# Substitutions in a minibinder against a Paenibacillus transcriptional regulator

The target was a winged helix-turn-helix transcriptional regulator from Paenibacillus.

Target sequence: MAPPIPPQAGEPGPAAEPAQPAFERAGAGAGAYRRPLRAGDIASGPFLLSAMERRLWKDNVEIVLTPTEWTLVKLLMEREGEGLSRDDILNAVWGRHYVGDLKIVDVNIRRIRQKIEIKPSDPKHIETLWGYGYRWNRSGDQ

Starting binder sequence: MEVYVVRNGKLEPSSDSMMDLFLGALKGDIFIVKGKNTTIIVYMKDGNIIVTITENGKTRVYTYPAKDKQKAWDKFLEAYAKILEEQ

In silico complex, binder last:
């Protein structure tokens, strides 16, 4: 009998890390990520965002983002569940010295929704907080 | 790009955010954005959100029930992005 994968315990043998991070097992796609989690990565439901590679996957399919879009998604995902004002988003992504209009935030949110939402006009992942800004939704069924 | 609001029959320029002006239109204002080749008008009629988009002299009218403001907002932003690209 050929041992299928003996002593590679990619499992308990490696004490390379204390127990797998809870977030890796808690998310809807935690066991489904094809890529190993690395430092700085953010996992949220079907999404995996790589800080090292500056990439995003949804259900293990890459979502191609511009650098600005990636930075905006990273901001939203790292503050999952938190409402961010358009001013907060503008300052964090374009910087405090950006002299343009808040309208660039709304347009970029729309561009991201076109890439990640099943129905961009009825979004489930990036919620509009009317009169305020945007939030990355914690629940995959919302 | 020129941004206007019609309120109480008076046309006024505005520096408010697009989201605030859109919400104002849902409360009875008329929200107008004029770019080089594109003009967008947002207002309420008979309980519906009307998004009128004129591009190079051709006008299209999109009508949404009031409950579908997210859809109307998305349509506005689609046209608004074109105005930003014209500048």
């Amino acid at each position: 009998m050929a041992p299928p994968i003996p002593p590679q315990a990619g499992e308990p043998g490696p004490a390379a890390e204390p127990a797998q991070p809870a977030f890796e097992r808690a998310g809807a796609g935690a066991g489904a990520y094809r890529r190993p989690l690395r430092a700085g990565d953010i996992a949220s439901g079907p999404f995996l965002l790589s800080a090292m590679e500056r990439r995003l996957w949804k259900d293990n399919v890459e979502i191609v983002l511009t650098p600005t879009e990636w930075t905006l998604v990273k901001l939203l995902m790292e503050r999952e569940g938190e409402g961010l004002s358009r001013d907060d988003i503008l300052n964090a992504v374009w910087g405090r010295h950006y002299v343009g209009d808040l309208k660039i935030v709304d347009v970029n949110i729309r561009r991201i929704r076109q890439k990640i939402e099943i129905k961009p006009s009825d979004p489930k992942h990036i919620e509009t907080l009317w009169g305020y800004g945007y939030r990355w939704n914690r629940s995959g069924d919302q | 790009m020129e941004v206007y609001v019609v309120r109480n029959g008076k046309l006024e320029p505005s520096s408010d955010s697009m989201m605030d002006l859109f919400l104002g239109a849902l409360k009875g204002d008329i929200f107008i954005v004029k770019g080089k080749n594109t003009t967008i008008i947002v207002y309420m009629k008979d309980g519906n959100i009307i998004v009128t988009i004129t591009e190079n002299g051709k006008t299209r009218v999109y009508t949404y029930p009031a409950k579908d403001k997210q859809k109307a907002w998305d349509k506005f932003l689609e046209a608004y992005a074109k105005i930003l690209e014209e500048q």

All structures and binding effects described here were computed, and would need experiments to confirm them.

## Tryptophan 73 to asparagine

Changing the binder's tryptophan 73 to asparagine was expected to weaken the complex greatly relative to the starting design, the initial baseline. Trp73, in helix 2, had rested against the target's Asp106 and Trp130. With asparagine, no reliable binding arrangement emerged, suggesting that a small polar group could not replace the broad indole surface. Tryptophan stayed.

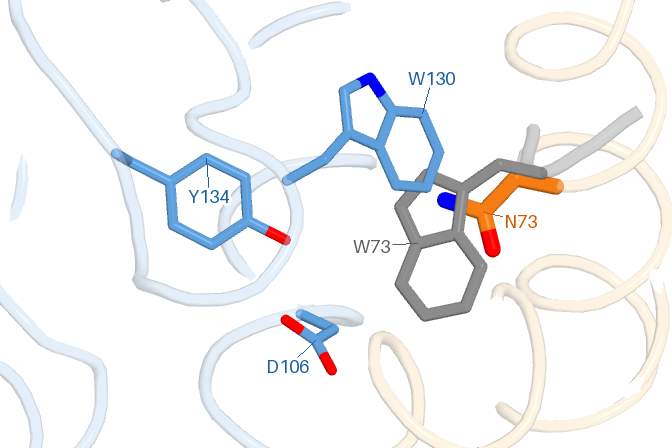
Tryptophan 73 (gray) to asparagine (orange), with the target's Asp106, Trp130 and Tyr134 in blue. Each close-up shows one of several predicted models, with close polar atoms joined by dashes; some don't hold up in repeat predictions, and the text doesn't count them.

## Isoleucine 41 to valine

Taken alone, isoleucine 41 to valine gave a design predicted to bind about as tightly as the baseline. Neither side chain at this position in the binder's strand 4 made a lasting contact with the target, so losing a methyl group apparently mattered little. The baseline stood.

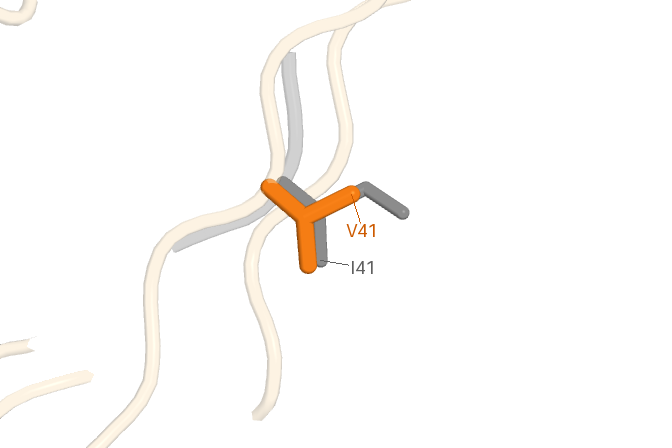
Isoleucine 41 to valine, with no target residue close enough to draw.

## Leucine 77 to isoleucine

Leucine 77 to isoleucine was expected to leave binding much as it was. In helix 2, isoleucine preserved leucine's contacts with the target's Asp106 and Arg110 and also reached Val107. Elsewhere, the binder's Asp20 lost its salt bridge to the target's Arg86. The gain and loss may have offset each other, and leucine was retained.

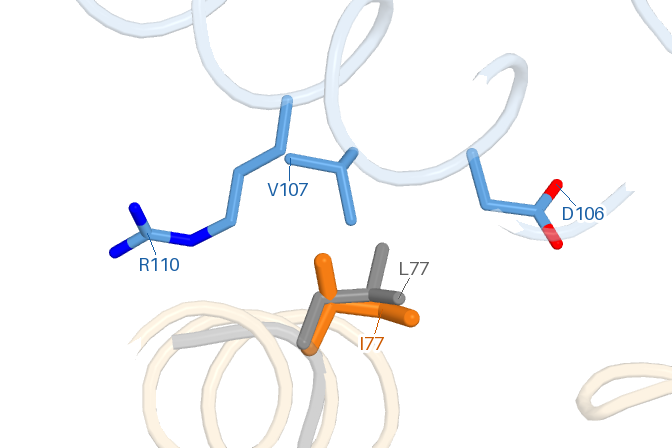
Leucine 77 to isoleucine, beside the target's Asp106, Val107 and Arg110.

## Leucine 84 to lysine

Within the binder, changing leucine 84 to lysine sharply decreased predicted affinity. Leu84, late in helix 2, had only grazed the target's Val107, yet the lysine design could not be placed on the target with confidence. So slight a contact did not explain the loss, although repulsion from the target's nearby Lys103 may have contributed. The substitution was dropped.

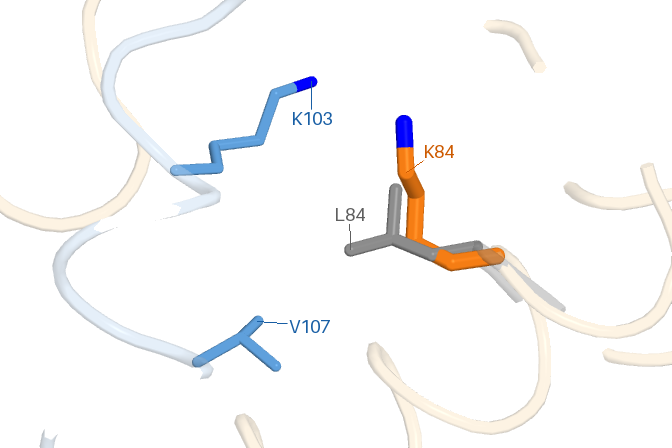
Leucine 84 to lysine, near the target's Lys103 and Val107.

## Alanine 81 to aspartate

With alanine 81 changed to aspartate, modelled binding appeared enhanced. The alanine, on helix 2, had scarcely reached the target's Val107. Aspartate settled against that valine and formed a salt bridge with the target's Arg111, so the gain plausibly came from bringing a negative charge to an arginine-rich helix. This design became the baseline.

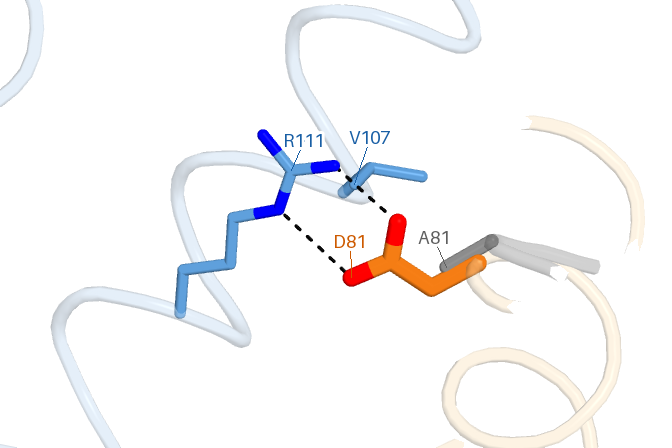
Alanine 81 to aspartate, with the target's Val107 and Arg111.

## Glycine 24 to alanine

Glycine 24 to alanine was expected to leave the complex about as stable as the new baseline. Alanine generally suits a helix better than glycine does, but neither residue consistently touched the target from this spot in helix 1. The substitution was not carried forward.

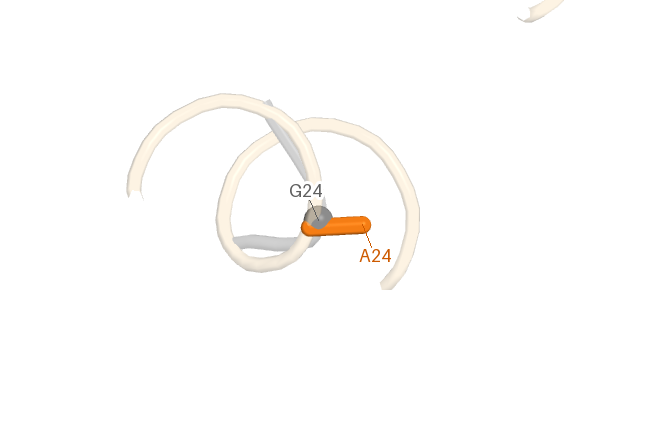
Glycine 24 to alanine, with no target residue within drawing range.

## Aspartate 16 to glutamate

On its own, aspartate 16 to glutamate yielded a design likely, by prediction, to bind as tightly as the baseline. It lengthened a binder loop side chain while preserving its charge, and neither version engaged the target steadily. Aspartate remained.

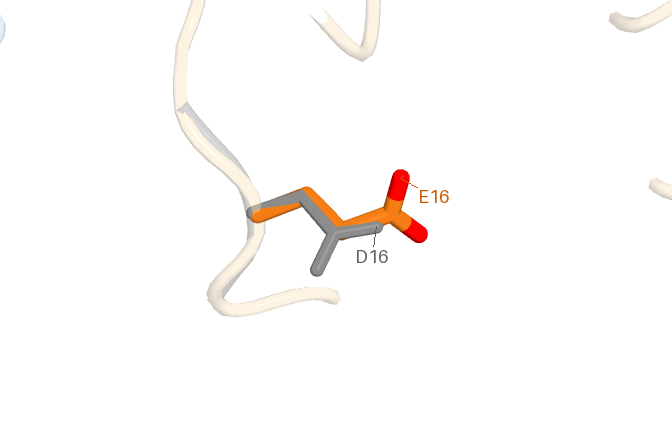
Aspartate 16 to glutamate, with no target residue near enough to show.

## Lysine 69 to arginine

Lysine 69 to arginine was expected to make little difference to binding. Both residues lay against the target's Trp130 from helix 2. Either long, positively charged side chain seemed able to serve beside that aromatic ring, and the baseline kept lysine.

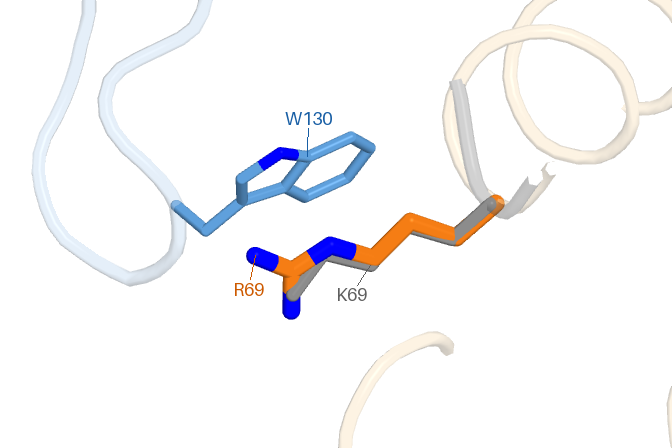
Lysine 69 to arginine, next to the target's Trp130.

## Tyrosine 80 to leucine

In the binder's helix 2, changing tyrosine 80 to leucine greatly increased predicted affinity. Tyrosine had touched the target's Lys103 and Val107 and made a hydrogen bond to the lysine, whereas leucine kept only the Val107 contact.

The contacts alone did not account for the improvement. One possibility was that a compact aliphatic side chain fitted beside the valine more comfortably than a bulky phenol ring. Leu80 joined Asp81 in the new baseline.

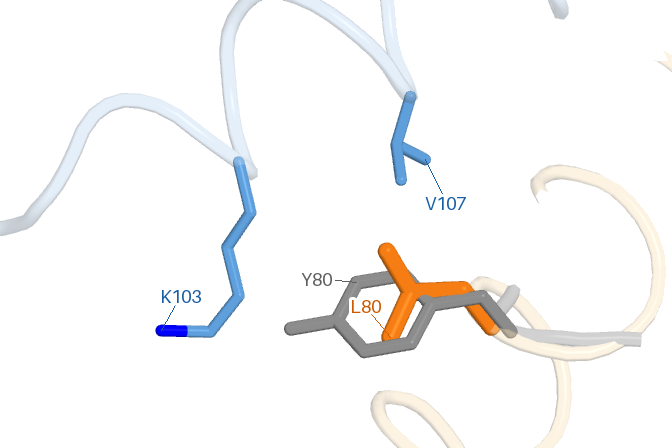
Tyrosine 80 to leucine, with the target's Lys103 and Val107.

## Methionine 19 to glutamine

In the presence of the methionine 19 to glutamine substitution, computed binding appeared diminished. Met19, in helix 1, had nestled among the target's Arg86, Trp130, Gly131 and Tyr134. Glutamine still leaned on Arg86 and Trp130 and made hydrogen bonds to the backbone of Gly131 and Tyr132, but it lost Tyr134. Those bonds probably did not repay the loss of nonpolar packing and the cost of taking an amide out of water. Methionine was kept.

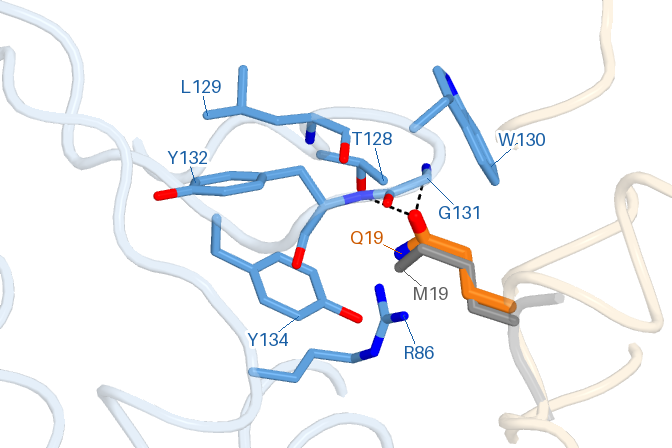
Methionine 19 to glutamine, among target residues including Arg86, Trp130, Gly131, Tyr132 and Tyr134.

## Glutamate 85 to aspartate

Glutamate 85 to aspartate was expected to leave the strength of the complex essentially unchanged. In the baseline, Glu85 near the end of helix 2 formed a salt bridge with the target's Arg111, which the shorter aspartate only brushed. The bridge may have been dispensable because the binder's Asp81 also paired with that arginine. Glutamate stayed.

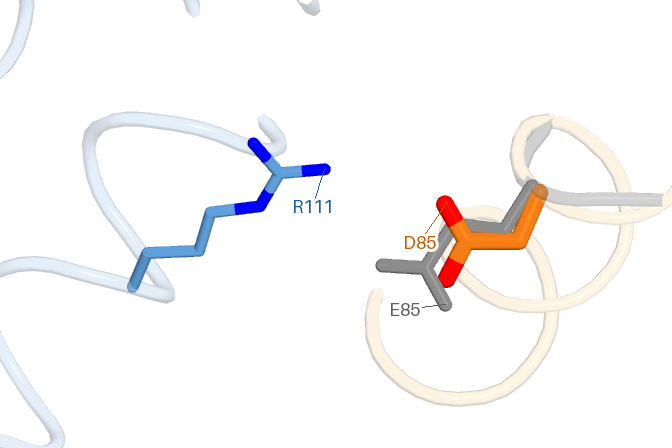
Glutamate 85 to aspartate, near the target's Arg111.

## Leucine 77 to histidine

Taken alone, leucine 77 to histidine produced a design predicted to bind far less tightly than the baseline. Leucine had sat against the target's Asp106 and Arg110, but histidine left no dependable model of the complex. Since isoleucine had been tolerated, a flat, polar ring seemed a poor substitute for an aliphatic side chain here. The design was set aside.

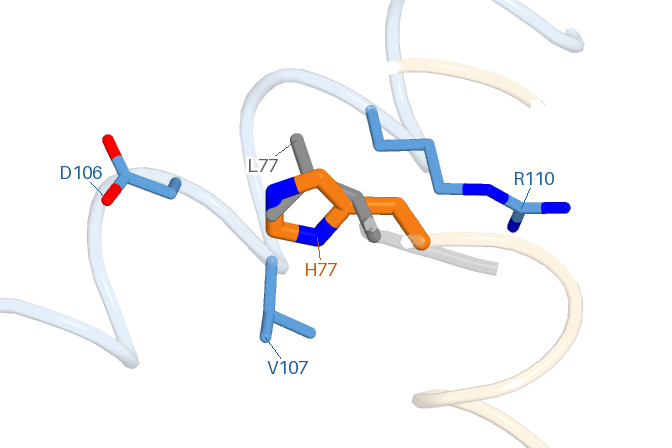
Leucine 77 to histidine, with the target's Asp106, Val107 and Arg110.

## Phenylalanine 22 to arginine

Phenylalanine 22 to arginine was expected to weaken binding severely. Phe22, in helix 1, had pressed against the target's Trp130, while arginine found no stable partner and the binder shifted position.

The binder's Ser17 lost its hydrogen bond to the target's Arg86, and its Met18 and Met19 parted from the target's Lys103 and Trp130, respectively. Although the binder's Leu80 now reached Lys103, these losses suggested that the phenyl ring helped seat helix 1. Phenylalanine was retained.

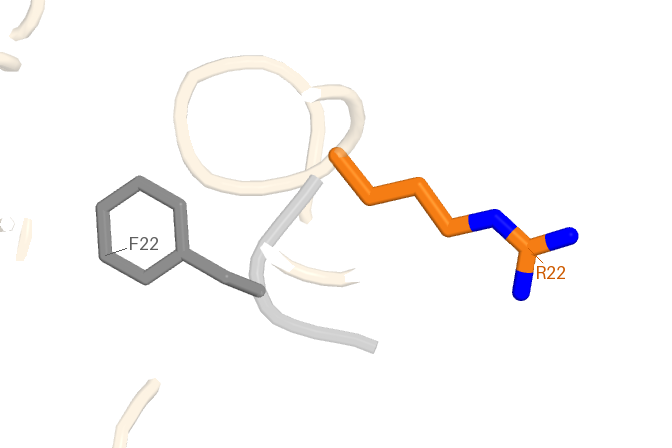
Phenylalanine 22 to arginine, with the old binder overlaid on the new pose and no target residue close enough to draw.

## Leucine 77 to tyrosine

Within the binder, the leucine 77 to tyrosine change caused a large fall in predicted affinity. Leucine's fit against the target's Asp106 and Arg110 gave way to an uncertain placement of the whole binder. Together with the histidine and isoleucine designs, this pointed to a site suited to branched aliphatic residues and intolerant of polar aromatic ones. Leucine again remained.

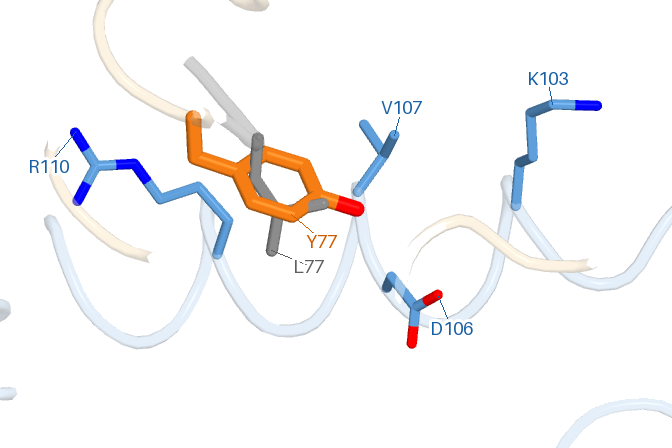
Leucine 77 to tyrosine, beside the target's Lys103, Asp106, Val107 and Arg110.

## Glutamine 70 to glutamate

With glutamine 70 changed to glutamate, modelled binding appeared unaffected. This helix 2 residue kept its contacts with the target's Pro123 and Trp130 and its hydrogen bond to Thr128, while adding a salt bridge to Arg113. The binder's Ser17 also met the target's Leu102. The cost of partly burying a charge may have cancelled these gains, and the baseline held.

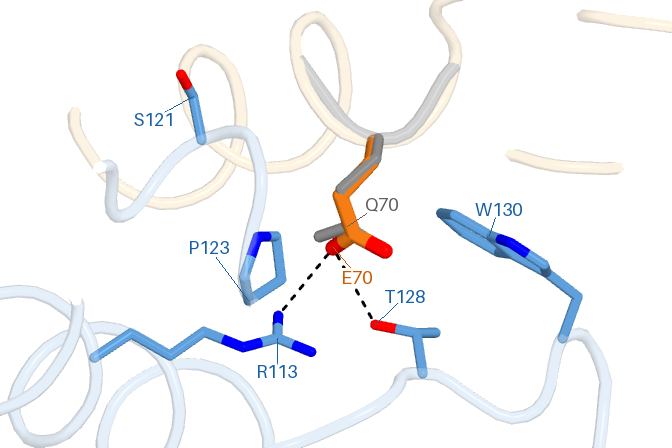
Glutamine 70 to glutamate, with the target's Arg113, Pro123, Thr128 and Trp130.

## Glutamine 70 to tryptophan

Glutamine 70 to tryptophan was expected to make the complex much weaker. Tryptophan touched the target's Pro123, Thr128 and Trp130 but lacked the hydrogen bond to Thr128 that glutamine and glutamate had shared.

Elsewhere, the binder's Met19, Asp20 and Asp74 lost their respective interactions with the target's Tyr134, Arg86 and Ser121, while its Leu80 gained one with the target's Lys103. The large ring probably disturbed the fit well beyond its own site, and it was not adopted.

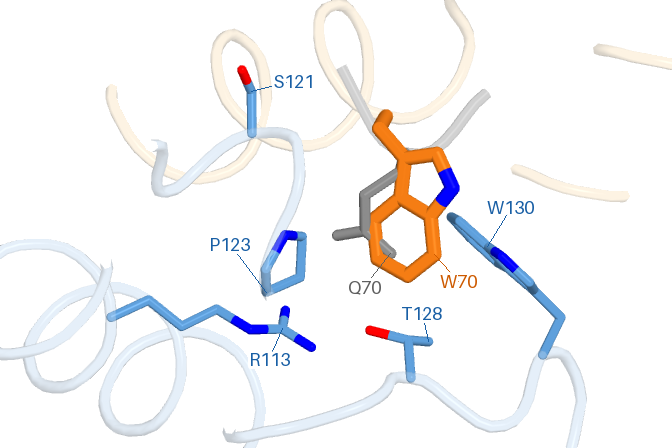
Glutamine 70 to tryptophan, with the target's Ser121, Pro123, Thr128 and Trp130.

## Methionine 1 to aspartate

By itself, methionine 1 to aspartate gave a design predicted to bind about as tightly as the baseline. At the binder's N terminus, packing against the target's Lys103 became a salt bridge, and the binder's Leu80 also touched that lysine. A charge pair at a potentially mobile chain end may have been worth little. Methionine stayed.

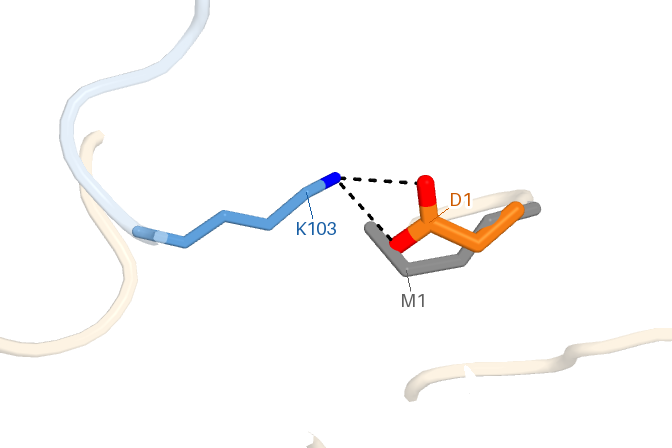
Methionine 1 to aspartate, beside the target's Lys103.

## The final design and what the target favored

The best design carried alanine 81 to aspartate and tyrosine 80 to leucine. It was predicted to bind far better than the start, with a confidently modelled interface.

Final binder sequence: MEVYVVRNGKLEPSSDSMMDLFLGALKGDIFIVKGKNTTIIVYMKDGNIIVTITENGKTRVYTYPAKDKQKAWDKFLEALDKILEEQ

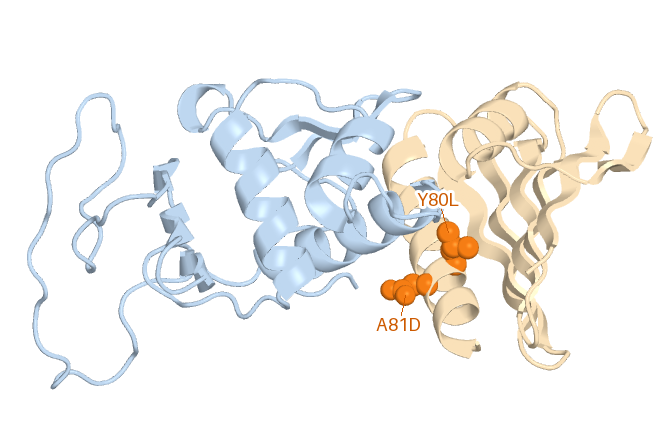
The final complex, with the target in pale blue, the binder in pale orange and the substituted Leu80 and Asp81 side chains as orange spheres.

The predictions favored nonpolar packing around the target's Trp130, supplied by the binder's aromatic Trp73 and Phe22 and its flexible Met19. Along the target's helix, they favored branched aliphatic side chains: leucine or isoleucine at binder position 77, and leucine at 80 and 84, both of which contacted the target's Val107 in the final model. They also preferred aspartate at binder position 81, opposite the target's Arg111, and glutamine or glutamate at 70 to hydrogen-bond with the target's Thr128.

The predictions argued against the polar or charged replacements tried at binder positions 19, 22, 73 and 84, against histidine or tyrosine at 77, and against tryptophan at 70. Extra salt bridges at 1 and 70 brought no clear predicted benefit, so the modelled results favored preserving a close nonpolar fit first and adding charge selectively.